User: What is the target?

Reply: It is a bacterial protein containing a putative restriction endonuclease domain.

User: Here are the sequences.

Target: MEVTNINQLDLVNGLYTYADYFLWKIEERIELLKGKIFKMSPAPAIPHQRVSRKLSGELYNFFKGKTCELFAAPFDVVLPNAEGKEDSVVQPDLCVVCDPEKLADGKRCLGAPDLVVEILSAGNAQRDLSDKFCLYEEAGVAEYWIVRPSNKEVNIFVLDNGKYRGLAPIVEGGVITSVKFPTLRINTNDIF

Starting binder, 93 residues: RDYREKSFEFQIYLYQLFLLSTIKAKEKFEKKEKKNPNKITDKQKKRYKFIKKEYKEEEKEYKEVLREYREYRRNRGRDDDRDRDRDRDRDRR

Predicted complex (target, then binder):
């Protein structure tokens, strides 16, 4: 039976995979975190959209002509668990994928991107970011950026021996730099 | 450690990081105002008011997460104490 309404799914106890998710035909945007369904927030407000557009432009220009490729939501990233089960499906605001084999089926990124960027909307995103922090660390995402439009700041986490280390916050007027991409320079005034 | 404890620890860390960055932004404005008060624009004053409001809200949310974490820890402590009491009963002679 075709799934066309989110109420056909078990939002409390259900555990699902990408194989399930791919067949679904529902209107809602959802993510799977370790098999559990999470509904995505409504469309982002203008401040989020402005930062997303500007940061996407800066990253596009940096990666133009390089082997790494930038993607923006909606774009599925599938993060298998240690047993290879595809039970996590996320749509980061932005991600960078340097290994083309992860894009081979033309539909998704299978495996950890080299960079994931999450841009905060208004509200209580810290719990969602905490779950995603744990997921990205476990999956091997090399850098994780948390971008706060309201305070015009960026917090960067870099994977070091399987554990994230947080860098000094980049505040209004500062310059974003990357350990994974050492020549990357983005002035916060150009995205906020 | 289980998944929930790791998630609480990161939430606490993330709020500490946000509070630090908000204080740093607040202090940067206050130093600028003290040094050159005549050069502070209305836009900068509005930004400062927003930063102070954000700090208060972040502090409130941080205290709530700390309260939730203490409750989580207290429940784990009761489970540990219950297990210890069972072992003590078995060893009683």
């Amino acid at each position: 039976m075709e799934v066309t309404n989110i109420n056909q799914l078990d939002l409390v106890n259900g555990l699902y995979t990408y194989a399930d998710y791919f067949l679904w035909k529902i209107e809602e945007r959802i993510e799977l975190l370790k098999g559990k369904i999470f509904k995505m927030s409504p469309a982002p407000a203008i401040p989020h959209q402005r930062v997303s557009r500007k940061l996407s432009g800066e990253l596009y220009n940096f990666f133009k002509g390089k082997t790494c490729e930038l993607f923006a939501a909606p774009f599925d990233v599938v993060l298998p668990n240690a047993e290879g089960k595809e039970d996590s499906v996320v749509q980061p605001d932005l991600c960078v994928v340097c290994d083309p084999e992860k894009l081979a089926d033309g539909k998704r990124c299978l495996g950890a991107p080299d960079l994931v960027v999450e841009i905060l909307s208004a509200g209580n995103a810290q719990r969602d970011l905490s779950d995603k922090f744990c997921l990205y660390e476990e999956a091997g995402v090399a850098e994780y950026w948390i971008v706060r439009p309201s305070n015009k700041e960026v917090n960067i986490f870099v994977l070091d021996n399987g554990k994230y280390r947080g860098l000094a916050p980049i505040v209004e007027g500062g310059v974003i730099t990357s350990v994974k991409f050492p020549t990357l320079r983005i002035n916060t005034n150009d995205i906020f | 450690r289980d998944y929930r404890e790791k998630s609480f620890e990161f939430q606490i860390y993330l709020y500490q990081l946000f509070l630090l960055s908000t204080i740093k932004a607040k202090e940067k404005f206050e130093k600028k105002e003290k040094k050159n008060p005549n050069k502070i624009t209305d836009k900068q004053k509005k930004r400062y008011k927003f930063i102070k409001k954000e700090y208060k809200e972040e502090e409130k949310e941080y205290k709530e997460v700390l309260r939730e974490y203490r409750e989580y820890r207290r429940n784990r402590g009761r489970d540990d104490d219950r297990d210890r009491d069972r072992d003590r009963d078995r060893d009683r002679r």

Where does the binder sit?

Reply: Its two helices lie across the target's helix from Gln126 to Glu138, neighboring strands bearing Ile146, Arg148 and Phe157, and the loop around Pro169. All structures and binding outcomes here are computed, not measured. Each design edits the parent, meaning the best binder so far.

User: Give me a call on Ser21→Ala + Glu54→Ser: keep, cut, or indifferent?

Reply: Keep; predicted binding improves, making this the parent. In the first helix, Ala21 trades serine's hydrogen bond to target Glu153 for packing on target Pro169, which binder Leu20 now also meets. Position 54, in the second helix, only grazes the target either way. A methyl group plausibly suits proline's nonpolar ring, but neither edit is isolated.

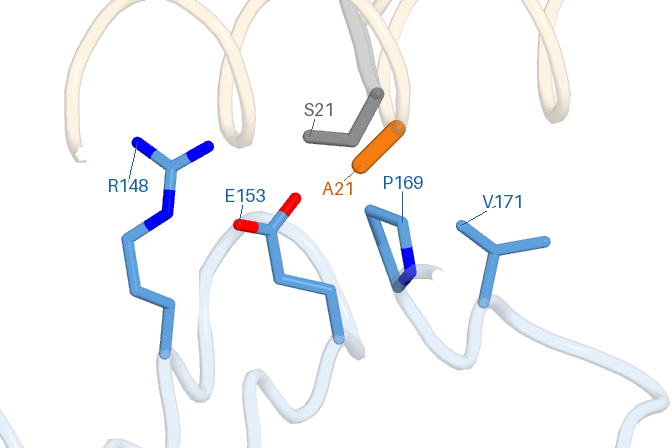
Ser21→Ala near target Glu153 and Pro169, with the old side chain gray, the new one orange and target residues blue. The close-ups each come from a single predicted structure, whose polar contacts are dashed; the discussion ignores those that don't recur across predictions.

User: If Phe18→Asn were made, would you call the result a stronger or weaker binder?

Reply: Weaker, by prediction, so the parent stays. Phe18, in the first helix, rests against target Arg148. Asparagine keeps that contact and hydrogen-bonds to target Arg148 and Asn155, but binder Lys24 loses its bond to the target's Pro169 backbone. In this parent, a small amide may not replace the ring's broad surface.

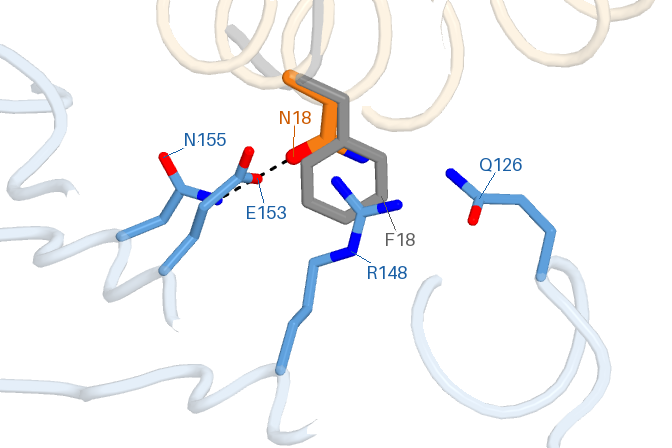
Phe18→Asn with target Gln126, Arg148, Glu153 and Asn155.

User: I only have budget for variants that improve binding. Does Leu14→Asn + Lys28→Ala qualify?

Reply: It doesn't; predicted binding goes down. Leu14 lies against the target's hydrophobic Leu129 and Phe157, whereas asparagine hydrogen-bonds to target Gln126 instead. Further along the first helix, alanine gives up Lys28's bond to the target's Glu172 backbone. Either loss could be responsible.

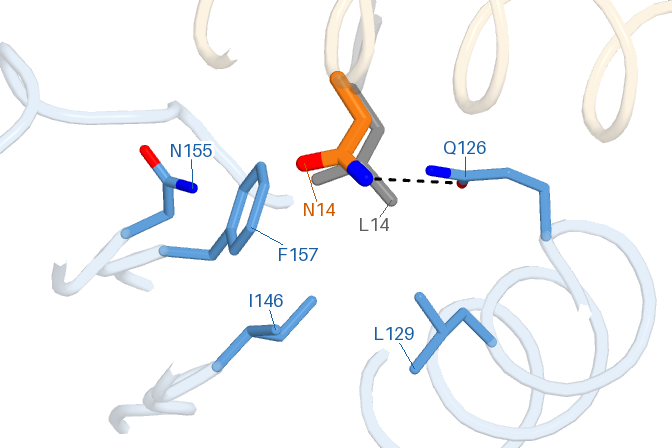
Leu14→Asn with target Gln126, Leu129, Ile146 and Phe157.

User: Is Tyr15→Asn harmful or helpful to the complex with the target?

Reply: Neither; the prediction is roughly neutral, and the parent stays. Tyrosine leans on target Gln126, while the shorter asparagine hardly reaches it. That ring contact seems to contribute little.

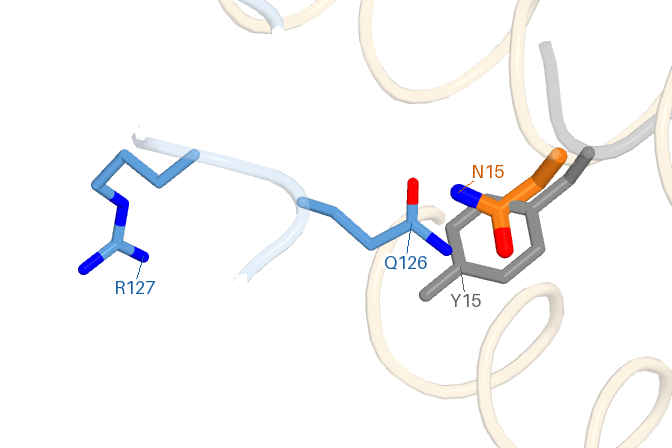
Tyr15→Asn beside target Gln126 and Arg127.

User: Keep, cut, or indifferent on Phe18→Asp?

Reply: Cut; modelled binding worsens. Aspartate replaces ring packing with a salt bridge to target Arg148 and hydrogen bonds to target Gln126 and Asn155. However, it sits near the target's negative Glu153, and binder Glu58 loses its own bridge to Arg148. The acid probably displaces an existing pairing while adding repulsion.

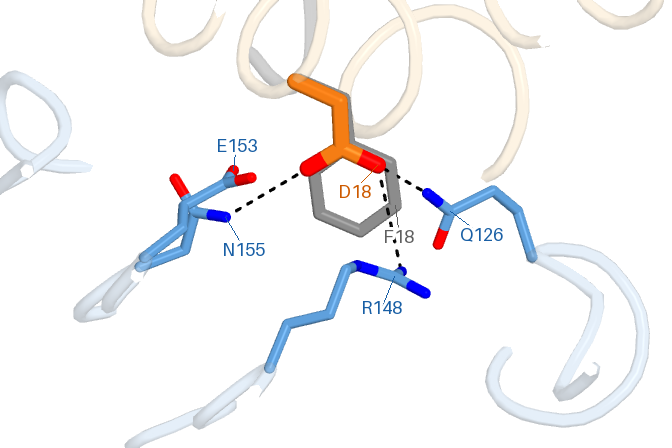
Phe18→Asp with target Gln126, Arg148, Glu153 and Asn155.

User: Would Phe18→Glu give a stronger or weaker binder?

Reply: Weaker, the prediction says. Glutamate also pairs with target Arg148 and bonds to target Gln126, but again it lies near target Glu153 and Glu58's bridge disappears. Extra reach apparently doesn't solve the problem of crowded negative charges.

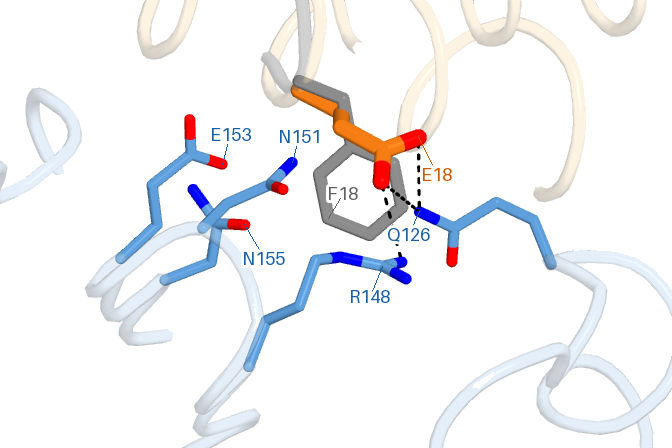
Phe18→Glu with target Gln126, Arg148 and Glu153.

User: Does Phe18→Leu + Arg47→Asn + Glu58→Ile + Glu61→Asp earn a place in my budget?

Reply: It doesn't; predicted binding falls sharply. In the parent, Phe18 and Glu58 engage target Arg148, Arg47 pairs with target Glu172, and Glu61 has no lasting contact. The variant has no reliable modelled placement, so its contacts are unknown. Removing charged partners along with the ring may undermine this region, but no edit can be singled out.

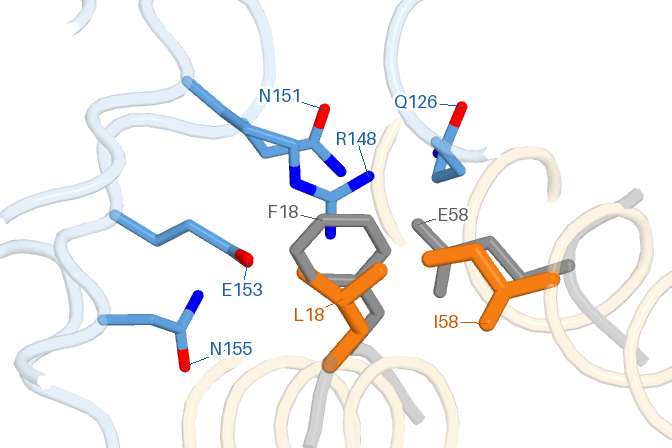
Phe18→Leu and Glu58→Ile, laid onto the parent's pose, near target Arg148, Asn151 and Glu153.

User: Is Lys6→Arg harmful or helpful?

Reply: Helpful in the prediction, and it becomes the parent. Early in the first helix, Lys6 sits against target Cys134. Arginine keeps that contact and forms a salt bridge with target Glu137, while binder Tyr3 also settles onto Cys134. Its longer reach and broad charged tip likely outweigh the nearness of the target's positive Lys163.

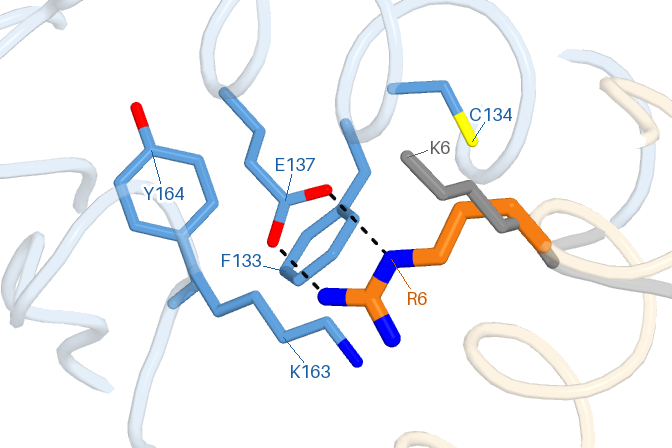
Lys6→Arg with target Cys134, Glu137 and Lys163.

User: What's your call on Arg6→Gln + Tyr15→His?

Reply: Cut; computed binding worsens. Neutral glutamine still touches target Cys134 but loses the Glu137 salt bridge, and binder Tyr3 slips off Cys134. Histidine stays against target Gln126 without the hydrogen bond tyrosine makes in this parent. Since position 15 tolerated asparagine, the lost charge is the likelier cause.

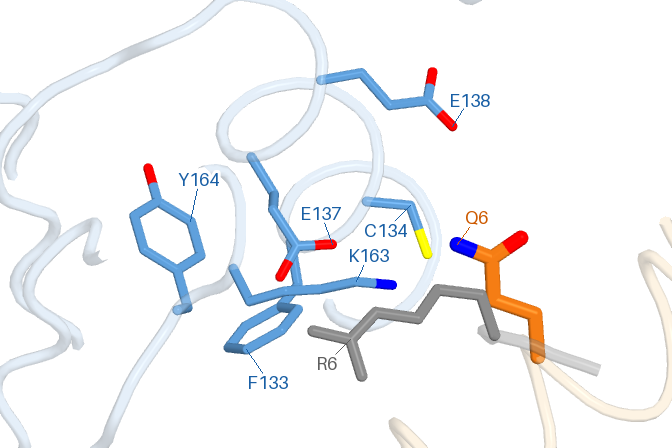
Arg6→Gln with target Cys134, Glu137 and Lys163.

User: With Ala25→Leu, is the binder stronger or weaker?

Reply: Stronger, as modelled, so this is the new parent. Alanine, late in the first helix, falls just short of packing on Val171 in the target's loop. Leucine spans the gap, presumably burying more hydrophobic surface.

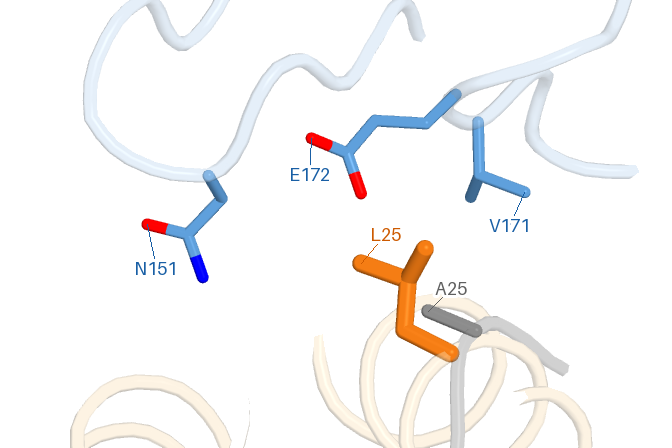
Ala25→Leu near target Asn151, Val171 and Glu172.

User: Does Leu14→Phe + Glu61→Val qualify for the budget?

Reply: It doesn't; predicted binding drops. Leu14 only skims the target's hydrophobic patch in this parent, while phenylalanine packs against its Leu129 and Ile146. Position 61 makes no stable contact either way. The contacts don't explain the decline, though valine's poor fit to helices could contribute.

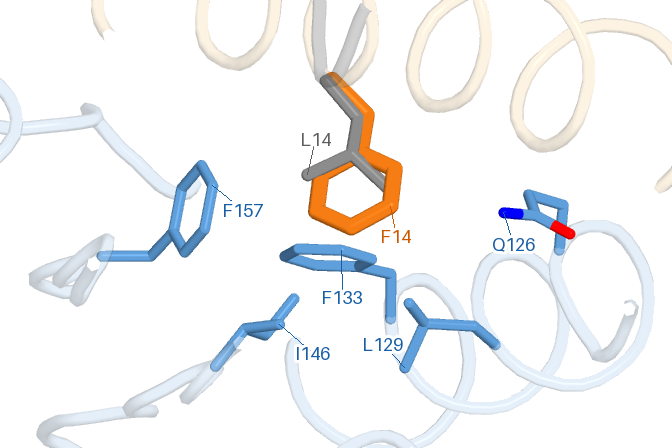
Leu14→Phe with target Leu129, Ile146 and Phe157.

User: Would Tyr3→Trp + Ser7→Lys harm or help the complex?

Reply: It is predicted to help, and both edits carry forward. Tryptophan retains tyrosine's contacts with target Cys134 and Glu138, including the hydrogen bond, and spreads onto target Lys34, Asp131 and Leu135. Lys7 exchanges serine's hydrogen bond to target Ser130 for packing there and a salt bridge with Asp131. Both wider coverage and charge pairing plausibly contribute.

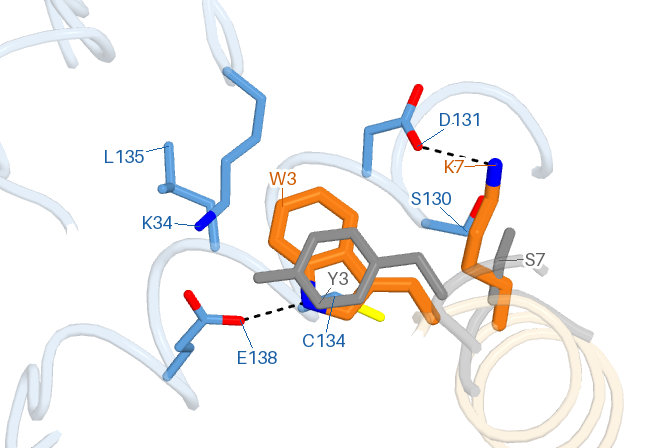
Tyr3→Trp and Ser7→Lys with target Lys34, Ser130, Asp131, Cys134, Leu135 and Glu138.

User: Keep, cut, or indifferent on Tyr13→Glu + Tyr15→Asn + Arg47→Phe + Arg86→Phe?

Reply: Keep; predicted binding improves, and all four enter the parent. Glu13 preserves tyrosine's packing on target Phe157 and its bond to the Gly166 backbone. Asn15 hydrogen-bonds to target Gln126, which tyrosine only brushes in the preceding parent. In the second helix, Phe47 gives up arginine's backbone bonds and its bridge to target Glu172, lying against target Asn151 and Lys152. Position 86 stays off the interface. An uncharged ring may suit that lysine's neighborhood, but the credit can't be divided.

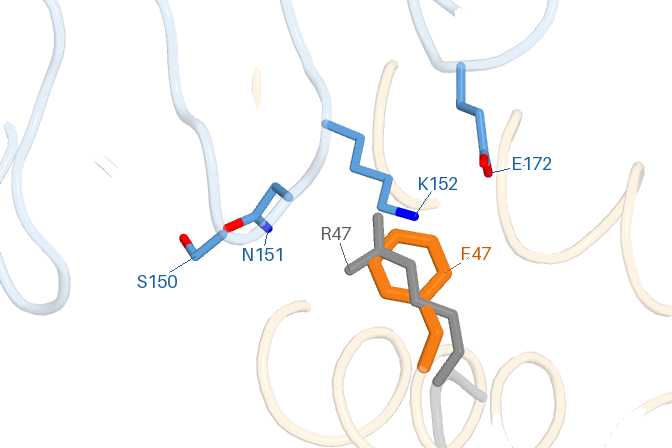
Arg47→Phe with target Ser150, Asn151, Lys152 and Glu172.

User: If Arg1→Lys + Lys7→Glu + Leu14→Phe + Phe18→Asn were made, would binding be stronger or weaker?

Reply: Neither; it is predicted to be comparable, so the parent stands. Lys1 loosens arginine's contact with target Glu138. Glu7 still touches target Ser130 but faces Asp131 with a like charge. Phe14 leaves target Gln126 and adds Leu129 and Asn155, while Asn18 hydrogen-bonds to target Arg148 and Glu153, where phenylalanine packed. Both of those edits appeared in losing designs, so context matters: perhaps a ring at 14 offsets losing one at 18.

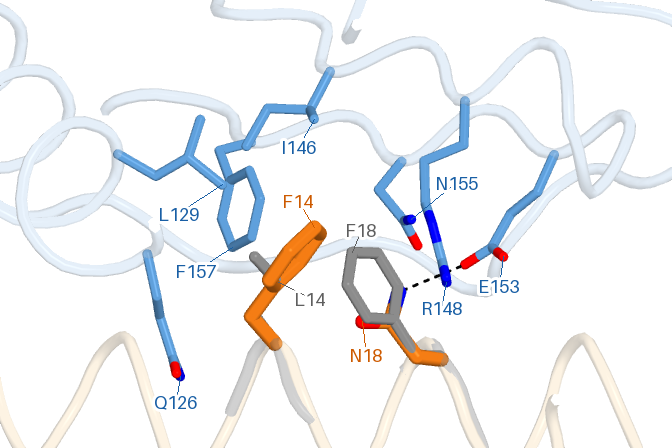
Leu14→Phe and Phe18→Asn with target Leu129, Ile146, Arg148, Glu153 and Phe157.

User: Is Lys7→Ala + Val65→Pro worth my budget?

Reply: It isn't; modelled binding goes down steeply. Alanine drops the salt bridge to target Asp131 and most of the contact with Ser130. Val65 only grazes target Arg127, and proline makes no lasting contact, but binder Ser54 and Glu58 lose their bonds to target Asn151. Since the design with Glu7 held level without that bridge, I suspect proline distorts the second helix.

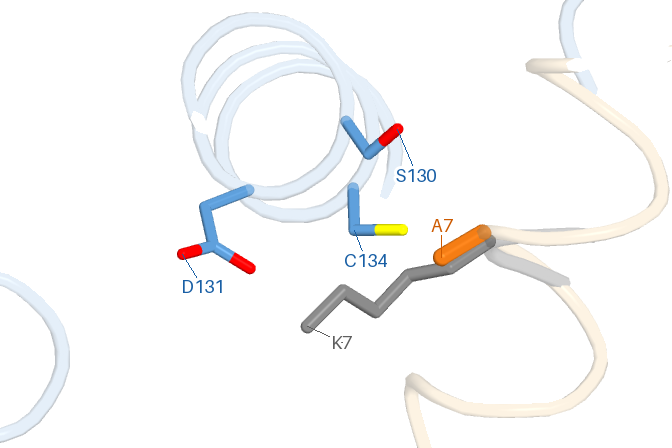
Lys7→Ala with target Ser130, Asp131 and Cys134.

User: Is Lys24→Pro + Glu68→Ser harmful or helpful?

Reply: Very harmful, by prediction. Pro24 loses lysine's bond to the target's Pro169 backbone, and Ser68 loses glutamate's bridge to target Arg127. Binder Leu14, Asn15 and Phe18 also shed contacts. Proline lacks the backbone hydrogen that a helix needs, so it may bend the first helix, although the lost bridge could matter too.

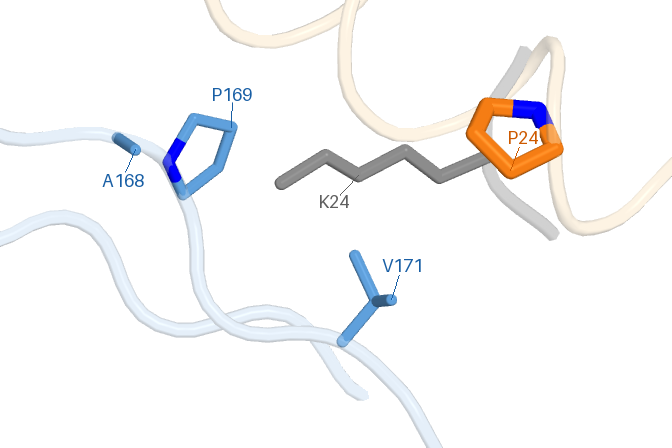
Lys24→Pro beside target Ala168, Pro169 and Val171.

User: Give me a call on Glu61→Arg.

Reply: Indifferent; predicted binding is flat, and the parent stays. Glu61, in the second helix, pairs with target Arg127 in this parent, whereas arginine merely brushes target Gln126. That bridge seems dispensable, perhaps because binder Glu68 also pairs with Arg127 in the parent.

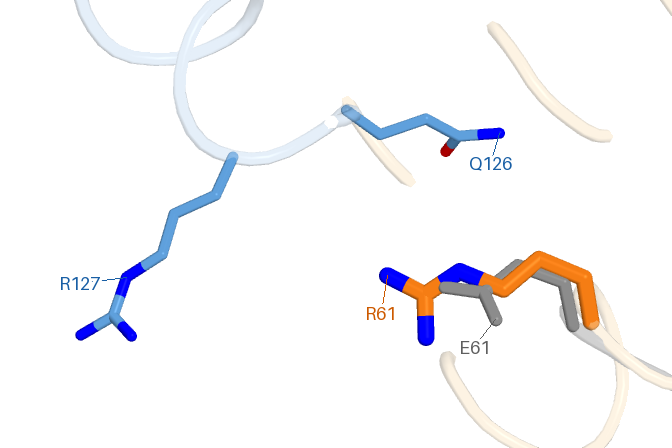
Glu61→Arg near target Gln126 and Arg127.

User: Which design is best overall?

Reply: The current parent, carrying Tyr3→Trp + Lys6→Arg + Ser7→Lys + Tyr13→Glu + Tyr15→Asn + Ser21→Ala + Ala25→Leu + Arg47→Phe + Glu54→Ser + Arg86→Phe. It is predicted to bind far better than the start, with a confidently modelled interface.

Its sequence: RDWRERKFEFQIELNQLFLLATIKLKEKFEKKEKKNPNKITDKQKKFYKFIKKSYKEEEKEYKEVLREYREYRRNRGRDDDRDRDFDRDRDRR

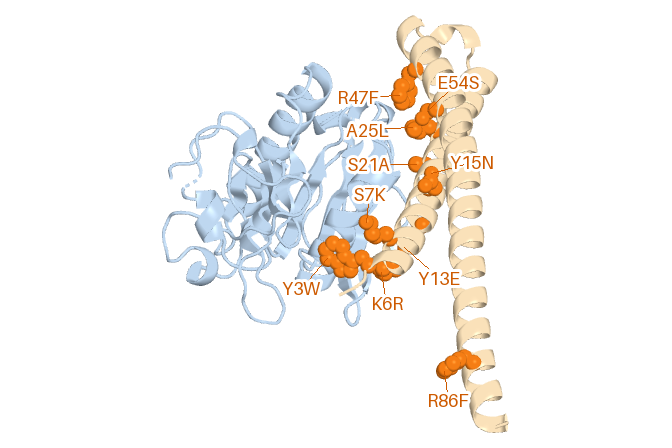
The final complex, with the target pale blue, the binder pale orange and side chains that differ from the start as orange spheres.

User: So what does this target want from a binder?

Reply: The predictions favor a largely hydrophobic face on the first helix. Binder Phe10, Leu14 and Leu17 cover the target's patch around Ile146 and Phe157, Phe18 lies against its Arg148, and Leu20, Ala21 and Leu25 meet its Pro169 and Val171. Near the binder's start, they favor a large aromatic at 3 and positive side chains at 6 and 7, facing target Glu137 and Asp131. Arg6 and Leu25 have the clearest support, since each improves the prediction alone.

On the second helix, the favored design puts rings at 47 and 50 against target Asn151, and glutamates at 58 and 68 opposite target Arg148 and Arg127. Positions 15 and 61 look more forgiving.

The predictions argue against acids at 18, prolines within either helix, and swapping the packing side chains at 14 or 18 for small polar ones without compensation nearby.